Side-chain preferences of an antibody Fv at a DUF6894 protein surface

A binder at this site must cover nonpolar side chains interspersed with charged ones, mostly acidic, which are costly to strip of water without a replacement partner. The surface spans helix, strand and loop in a DUF6894 domain-containing protein from Methylobacteriaceae. All structures and outcomes below are computed predictions, untested by experiment.

The target sequence is: MTIFHFELCRNGERIGPTETRDCPDCGMAFRAARDMIRSLREEDCLPNGAREHTLRVSYVDHSLLFDLPFDLRI

The starting Fv is: VH: EVQLVQSGAEVKKPGSSVKVSCKASGYTFTDHFISWVRQAPGQGLEWMGEIDPEDGETYYAQKFQGRVTITADESTSTAYMELSSLRSEDTAVYYCARPVGKRYAIGYWGQGTLVTVSS VL: NFMLTQPHSVSESPGKTVTISCTRSSGSFVFGPAQWYQQRPGSAPTTVIYRNDKRPSGVPDRFSGSIDSSSNSASLTISGLKTEDEADYYCQSADFNLNYIVFGGGTKLTVL

The predicted pose of the binder on its target:
């Protein structure tokens, strides 16, 4: 289990608190991020729509792992 | 108009099971989850679980895992909640609920079904 | 799983403003928006706020919702209190990743 940071960003700037989760590996962190993106879009929770937003995933030391767009094809 | 109409009140003995129905109308049944929430007398709201009627996938609160079964019948637009091994602590009003969108944010509530468990 | 903590009761006079708090023990209301439900005695709950700050059709604009990231809390604010606002109020949130829903313990609002 590894701790990952999940951050909602708008135009590259974090717009809320950092959320932490334990995931078995980076593959599971990616699936968690994809689920978060889908739910935020489906529940209409993004100011000014999806295209200005990314979900930033990093390790506990803040080294970047993913910076995922909300218009991600899945 | 979205409506959720539940089956009538039930009186059950300890150790038995109850199955409450929830008939949905006024929308496309498979576009929205159905959640089940109960409320014991004088107590708060307690989430039991939910179902995606599109594929029948279910999610249950840990407290009810193994005792609750939630199903949906697309042909009748009806969801069901069955609670087994009833105890007096299961005496409550049981609600079905539909979200505003696909999931999570409840927008519509059924009228409630009183289930009384007594010896 | 996380918990949602509400005050047990609040009271305020007609015409005044009351705020009911809902504190989330872990995670955030960004990745699990808050809902608020009103329940009058003997009635089913009704939704007054969803997705942190949205009102369903028919809910008066004197009901409003907000979140505060620094305290990890959601708030329901009712201005211009009326005696008909006397009810139990529940906050609710979810975990978008782990697929569960949590209700707060409820707050009894007395309008006196």
């Amino acid at each position: 289990m590894t701790i990952f940071h999940f951050e909602l960003c708008r135009n590259g700037e974090r717009i809320g608190p950092t959320e932490t989760r334990d995931c078995p590996d980076c593959g599971m962190a990616f699936r968690a991020a994809r689920d978060m993106i889908r739910s935020l879009r489906e529940e209409d929770c993004l100011p000014n729509g999806a295209r200005e937003h990314t979900l930033r995933v990093s390790y506990v030391d803040h080294s970047l792992l993913f910076d995922l767009p909300f218009d991600l094809r899945i | 108009e979205v409506q959720l109409v539940q089956s009538g009140a039930e009186v059950k003995k300890p150790g038995s099971s109850v199955k409450v129905s929830c008939k949905a109308s006024g929308y496309t049944f498979t576009d929205h989850f159905i959640s089940w929430v109960r409320q014991a007398p004088g107590q708060g709201l307690e989430w039991m679980g939910e179902i995606d009627p599109e594929d029948g996938e279910t999610y249950y609160a840990q407290k009810f895992q193994g005792r609750v079964t939630i199903t949906a019948d697309e042909s009748t637009s009806t969801a069901y909640m069955e609670l087994s091994s009833l105890r007096s602590e299961d005496t409550a009003v049981y609600y079905c609920a539909r979200p505003v969108g696909k999931r999570y944010a409840i927008g519509y509530w059924g009228q409630g079904t009183l289930v009384t468990v007594s010896s | 799983n996380f918990m949602l903590t509400q005050p047990h009761s609040v009271s305020e006079s007609p015409g005044k403003t009351v705020t009911i708090s809902c504190t989330r023990s872990s995670g955030s209301f960004v990745f699990g928006p808050a809902q608020w439900y009103q329940q009058r005695p003997g009635s089913a709950p009704t939704t007054v706020i969803y997705r942190n700050d949205k009102r369903p059709s028919g809910v008066p604009d004197r009901f409003s919702g907000s979140i505060d990231s620094s305290s990890n809390s959601a708030s329901l604010t009712i201005s211009g209190l009326k005696t008909e606002d006397e009810a139990d109020y529940y906050c609710q949130s979810a975990d978008f990743n782990l697929n569960y829903i949590v209700f707060g313990g409820g707050t009894k609002l007395t309008v006196l």

Binder residues carry the prefix VH or VL, and unprefixed residues belong to the target. Numbering is sequential along each chain rather than by an antibody scheme.

In the starting model, VL F31 in CDR-L1 lies against E19, M36, L40 and L55. In CDR-L3, VL F96 rests on S39 and L40, and VL D95 pairs with R21. VL R51 and VH R103 both engage E43.

VL F31Y, compared with the starting design, is predicted to reduce affinity. The phenylalanine meets a largely nonpolar patch, whereas the tyrosine variant cannot be placed reliably on the target. The added hydroxyl may be costly to bury there. The starting design remains the running best.

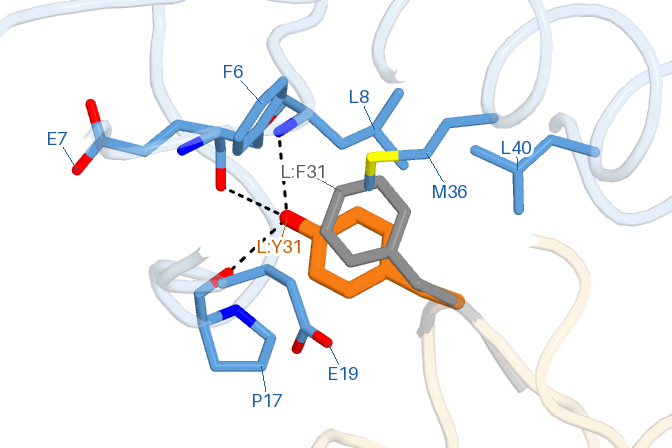
VL F31Y, with the old side chain in gray, the new one in orange, and target residues including E19, M36 and L40 in blue. Each close-up shows one of several predicted models, with close polar atoms joined by dashes; the discussion ignores those that don't recur across predictions.

VL N99H likely gives much better binding. The CDR-L3 asparagine has no consistent partner, while histidine lies against D35 on the target helix, suggesting that the larger ring spans a gap. Elsewhere, VL F96 gains a backbone hydrogen bond to S39, and VL R24 approaches the similarly charged R21. This variant becomes the running best.

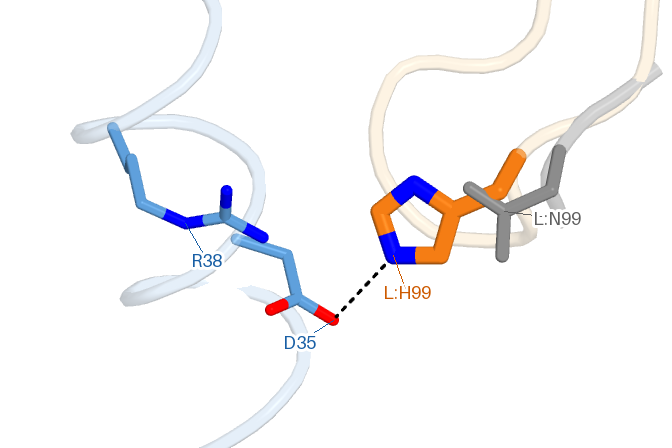
VL N99H with target residues D35 and R38.

On this new background, VL F31Y sharply lowers predicted affinity. Phenylalanine now touches F6 as well as E19, M36, L40 and L55, and tyrosine again leaves the binding geometry uncertain. The histidine in CDR-L3 apparently cannot compensate, and the mutation is dropped.

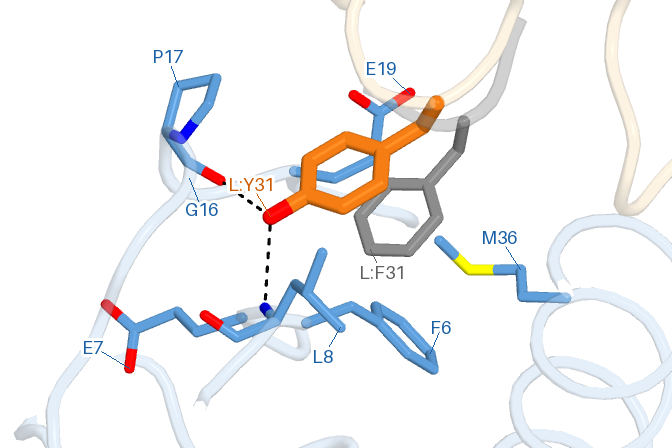
VL F31Y near target residues F6, L8, P17, E19 and M36.

For the VL F31W variant, binding is expected to be much weaker than the running best's. The phenylalanine's packing between the target's strands and helix gives way to no dependable arrangement. Tryptophan is also aromatic, so its greater bulk or its polar ring nitrogen may be at fault.

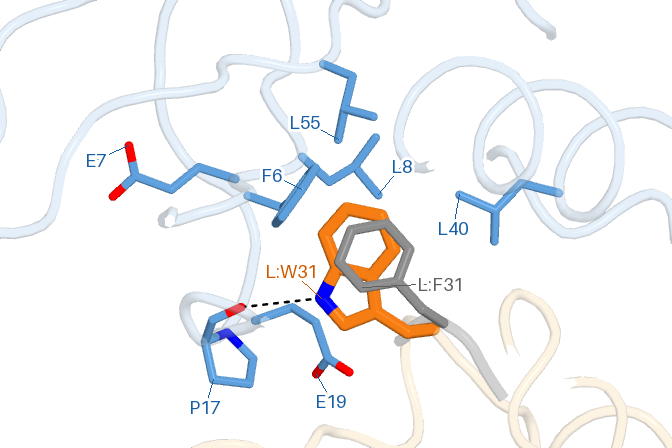
VL F31W among target residues F6, L8, E19, L40 and L55.

With VH R103E in place, modelled binding falls steeply. The CDR-H3 arginine makes a backbone hydrogen bond to E43, but the glutamate variant has no well-defined bound position. Although that bond involves the main chain, reversing the side-chain charge near E43 and D44 plausibly introduces repulsion.

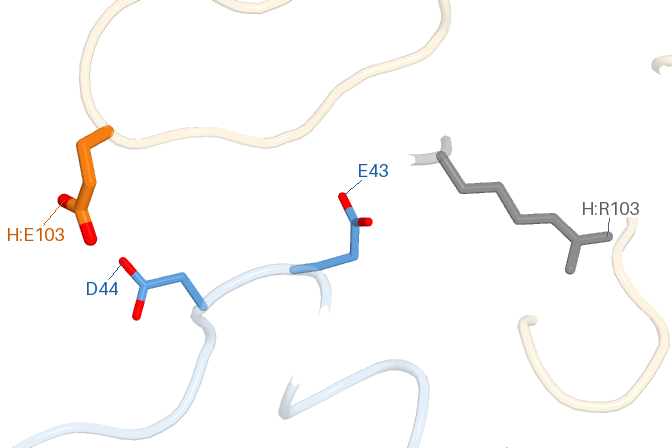
VL F31's partner chain at VH R103E, overlaid on the earlier design's pose, with target residues E43 and D44.

VL F31V, compared with the running best, is predicted to reduce affinity greatly. No trustworthy complex emerges to replace the ring's contacts. Valine is nonpolar but short and branched near the backbone, and probably cannot reach across the patch formed by F6, M36, L40 and L55.

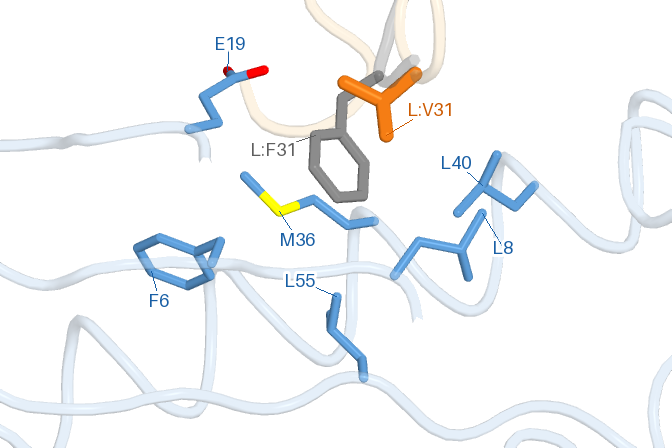
VL F31V overlaid on the earlier design's pose, with target residues F6, M36, L40 and L55.

For VL L98Q, the likely result is worse binding. The CDR-L3 leucine only grazes R21, and glutamine finds no lasting contact. However, VL F96 loses its packing with C45, and VL N97 with M36, so leucine may act indirectly by supporting the loop's shape.

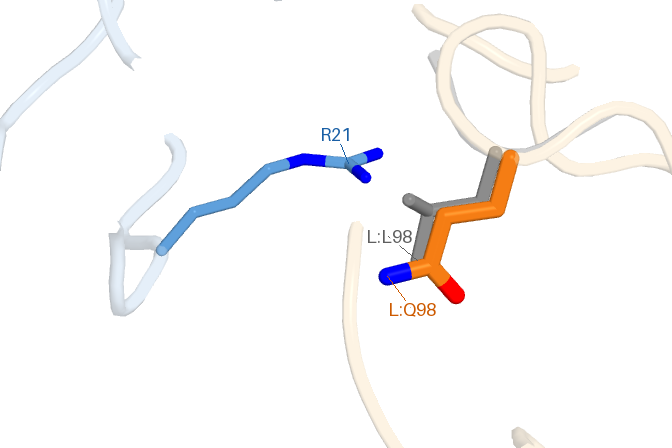
VL L98Q beside target residue R21.

The effect of VL D95Q is to lower computed affinity. Aspartate forms a salt bridge with R21, whereas neutral glutamine hydrogen-bonds to E19. Hydrogen bonds from VL S28 to E19 and from VH R103 to E43 are lost. New contacts of VL S28 with P17 and VL K54 with D44 seemingly do not repay these losses and that of the charge pair.

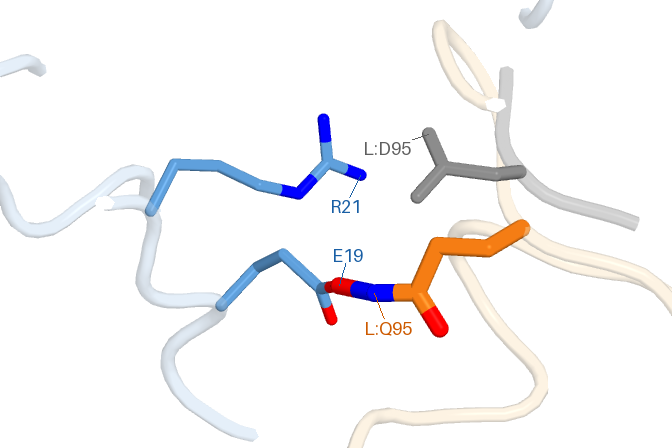
VL D95Q with target residues E19 and R21.

The VL F31L variant is expected to bind more weakly than the running best. Leucine still meets E19 and L55 but no longer reaches F6, M36 or L40. VL F96 also parts from E43 and C45, while VL S28 gains contact with P17. Leucine appears to fill only part of the ring's space, consistent with a milder penalty than valine's.

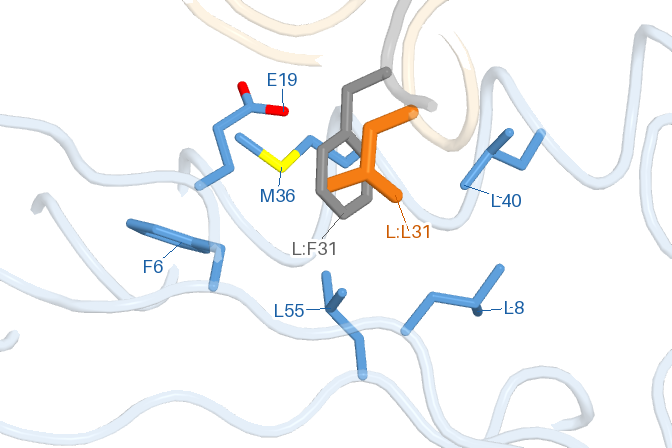
VL F31L among target residues F6, E19, M36, L40 and L55.

With VL F96L in place, predicted binding drops sharply. This phenylalanine lies across S39, L40, E43 and C45, at the end of the helix and the following loop, and makes a backbone hydrogen bond to S39. The leucine variant's placement is uncertain, suggesting that hydrophobicity without the broad, flat ring is insufficient.

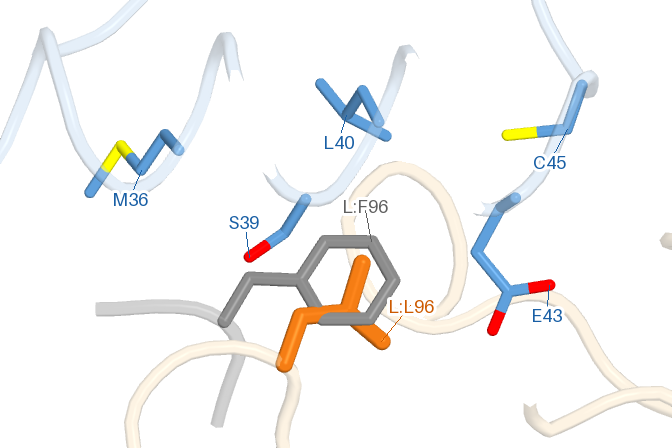
VL F96L with target residues S39, L40, E43 and C45.

VH R103K, relative to the running best, is predicted to reduce affinity. Lysine only brushes S39 and E43, without the backbone hydrogen bond to E43. Packing of VL F96 with C45 and VL H99 with D35 also disappears. The penalty is smaller than glutamate's, so positive charge may help, although arginine's shape seems to matter too.

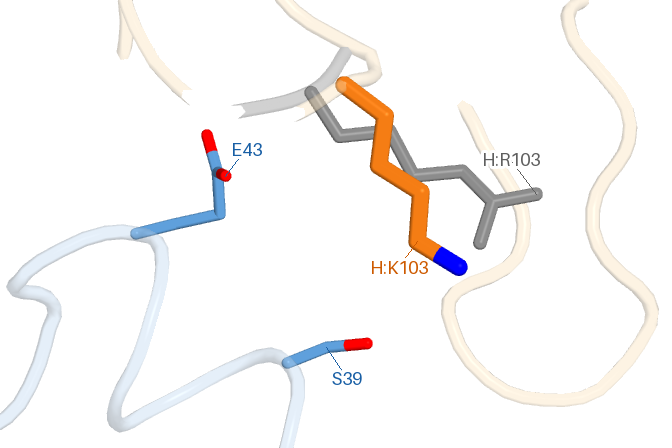
VH R103K near target residues S39 and E43.

VL F96S, in short, likely binds much worse. Serine removes the ring that covers S39, L40, E43 and C45, and the model settles on no reliable complex. As with leucine, loss of that packing surface is a reasonable explanation.

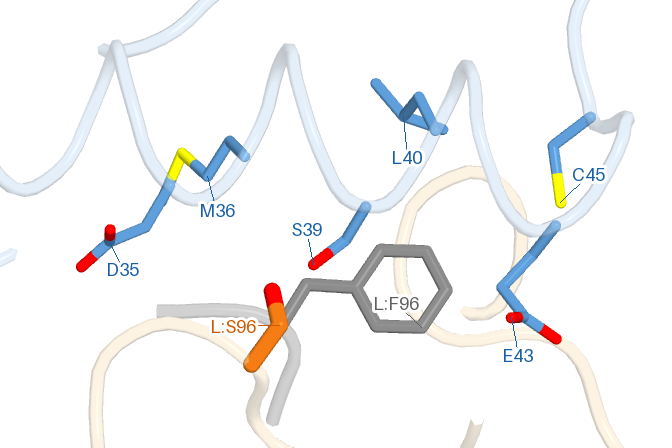
VL F96S overlaid on the earlier design's pose, with target residues S39, L40, E43 and C45.

VH G101N raises the binder's predicted affinity. Glycine in CDR-H3 hardly reaches E43, whereas asparagine rests against it. Neighbouring VH K102 gains packing with E42 and a backbone hydrogen bond to E43. In CDR-L2, VL R51 gives up its salt bridge and packing with E43 and hydrogen-bonds to the D44 backbone. The benefit may come from seating CDR-H3 more closely on this acidic stretch. The mutation joins VL N99H in the running best.

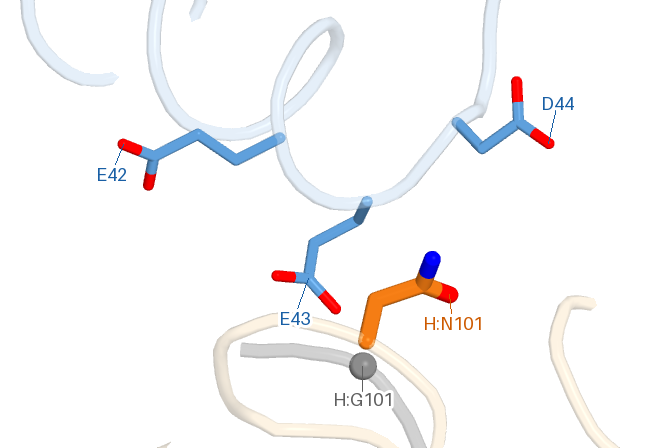
VH G101N with target residues E42, E43 and D44.

For VL F31Y on this background, binding is expected to be far weaker than the running best's. Tyrosine hydrogen-bonds to the backbones of L8 and P17 and lies against L8, P17, E19 and M36, abandoning phenylalanine's contacts with F6, L40 and L55. VL S28 loses a hydrogen bond to E19, and VL V30 leaves L8. Satisfying the hydroxyl seems to draw the ring out of its nonpolar seat.

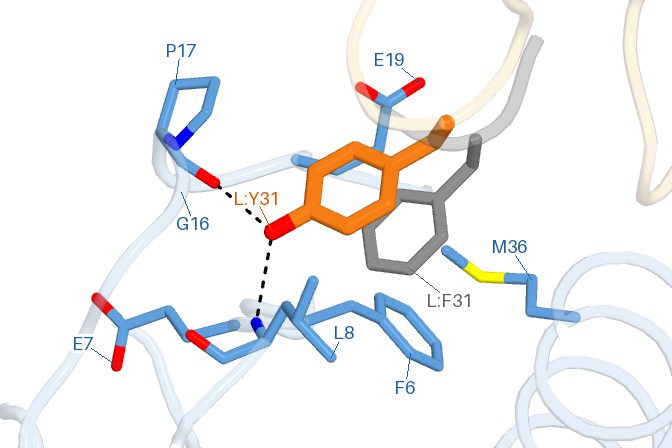
VL F31Y with target residues F6, L8, P17, E19 and M36.

With VL F96Q in place, computed binding falls markedly. The ring's contacts with the helix end and C45 are replaced by no credible binding mode. Glutamine is longer than serine, but its polar amide is probably a poor substitute for an aromatic face against L40.

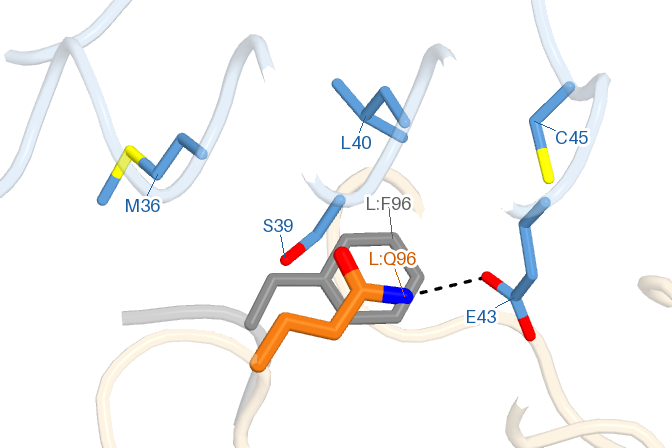
VL F96Q near target residues S39, L40, E43 and C45.

VL N97A, compared with the running best, is predicted to enhance affinity greatly. The CDR-L3 asparagine hydrogen-bonds to R21 and D35 and touches A32 and M36; alanine retains only the nonpolar contacts. VL H99 now hydrogen-bonds to D35 and VL F31 reaches L8, although VL F96 loses its backbone hydrogen bond to S39. A methyl group may fit the helix at a lower desolvation cost while freeing D35 for the histidine. The mutation is kept.

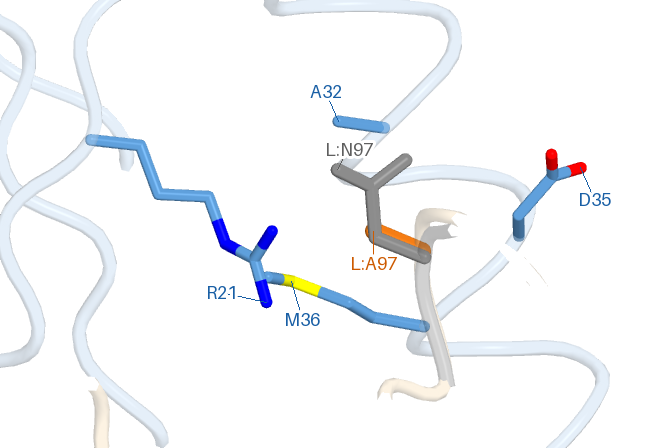
VL N97A with target residues R21, A32, D35 and M36.

The best design overall combines VL N99H, VH G101N and VL N97A. Its interface is modelled with confidence, and it is predicted to bind far better than the start.

Its sequence is: VH: EVQLVQSGAEVKKPGSSVKVSCKASGYTFTDHFISWVRQAPGQGLEWMGEIDPEDGETYYAQKFQGRVTITADESTSTAYMELSSLRSEDTAVYYCARPVNKRYAIGYWGQGTLVTVSS VL: NFMLTQPHSVSESPGKTVTISCTRSSGSFVFGPAQWYQQRPGSAPTTVIYRNDKRPSGVPDRFSGSIDSSSNSASLTISGLKTEDEADYYCQSADFALHYIVFGGGTKLTVL

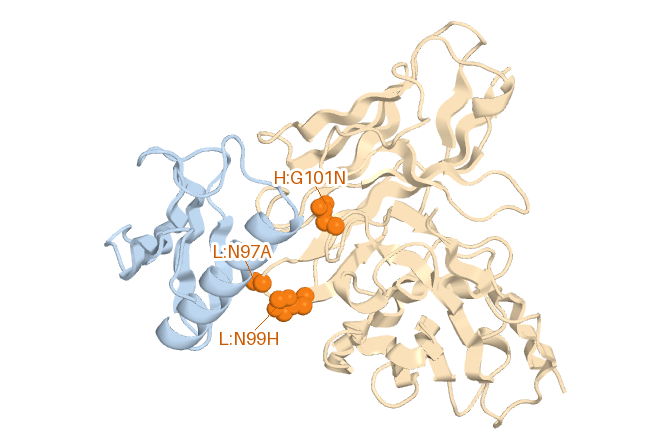
The final complex, with the target in pale blue, the binder in pale orange, and side chains that differ from the start as orange spheres.

The predictions favor an interface built on phenylalanines: VL F31 against F6, L8, M36, L40 and L55, and VL F96 across S39, L40, E43 and C45. Around these, they favor aspartate at VL 95 for R21, histidine at VL 99 for D35, and a small nonpolar alanine at VL 97 against A32 and M36. Leucine is preferred to glutamine at VL 98 despite little direct contact, and asparagine at VH 101 and arginine at VH 103 suit the acidic stretch around E43. The changes to avoid are shrinking, enlarging or hydroxylating VL F31, replacing the VL F96 ring with an aliphatic or polar group, neutralizing VL D95, and exchanging VH R103 for lysine or, especially, glutamate.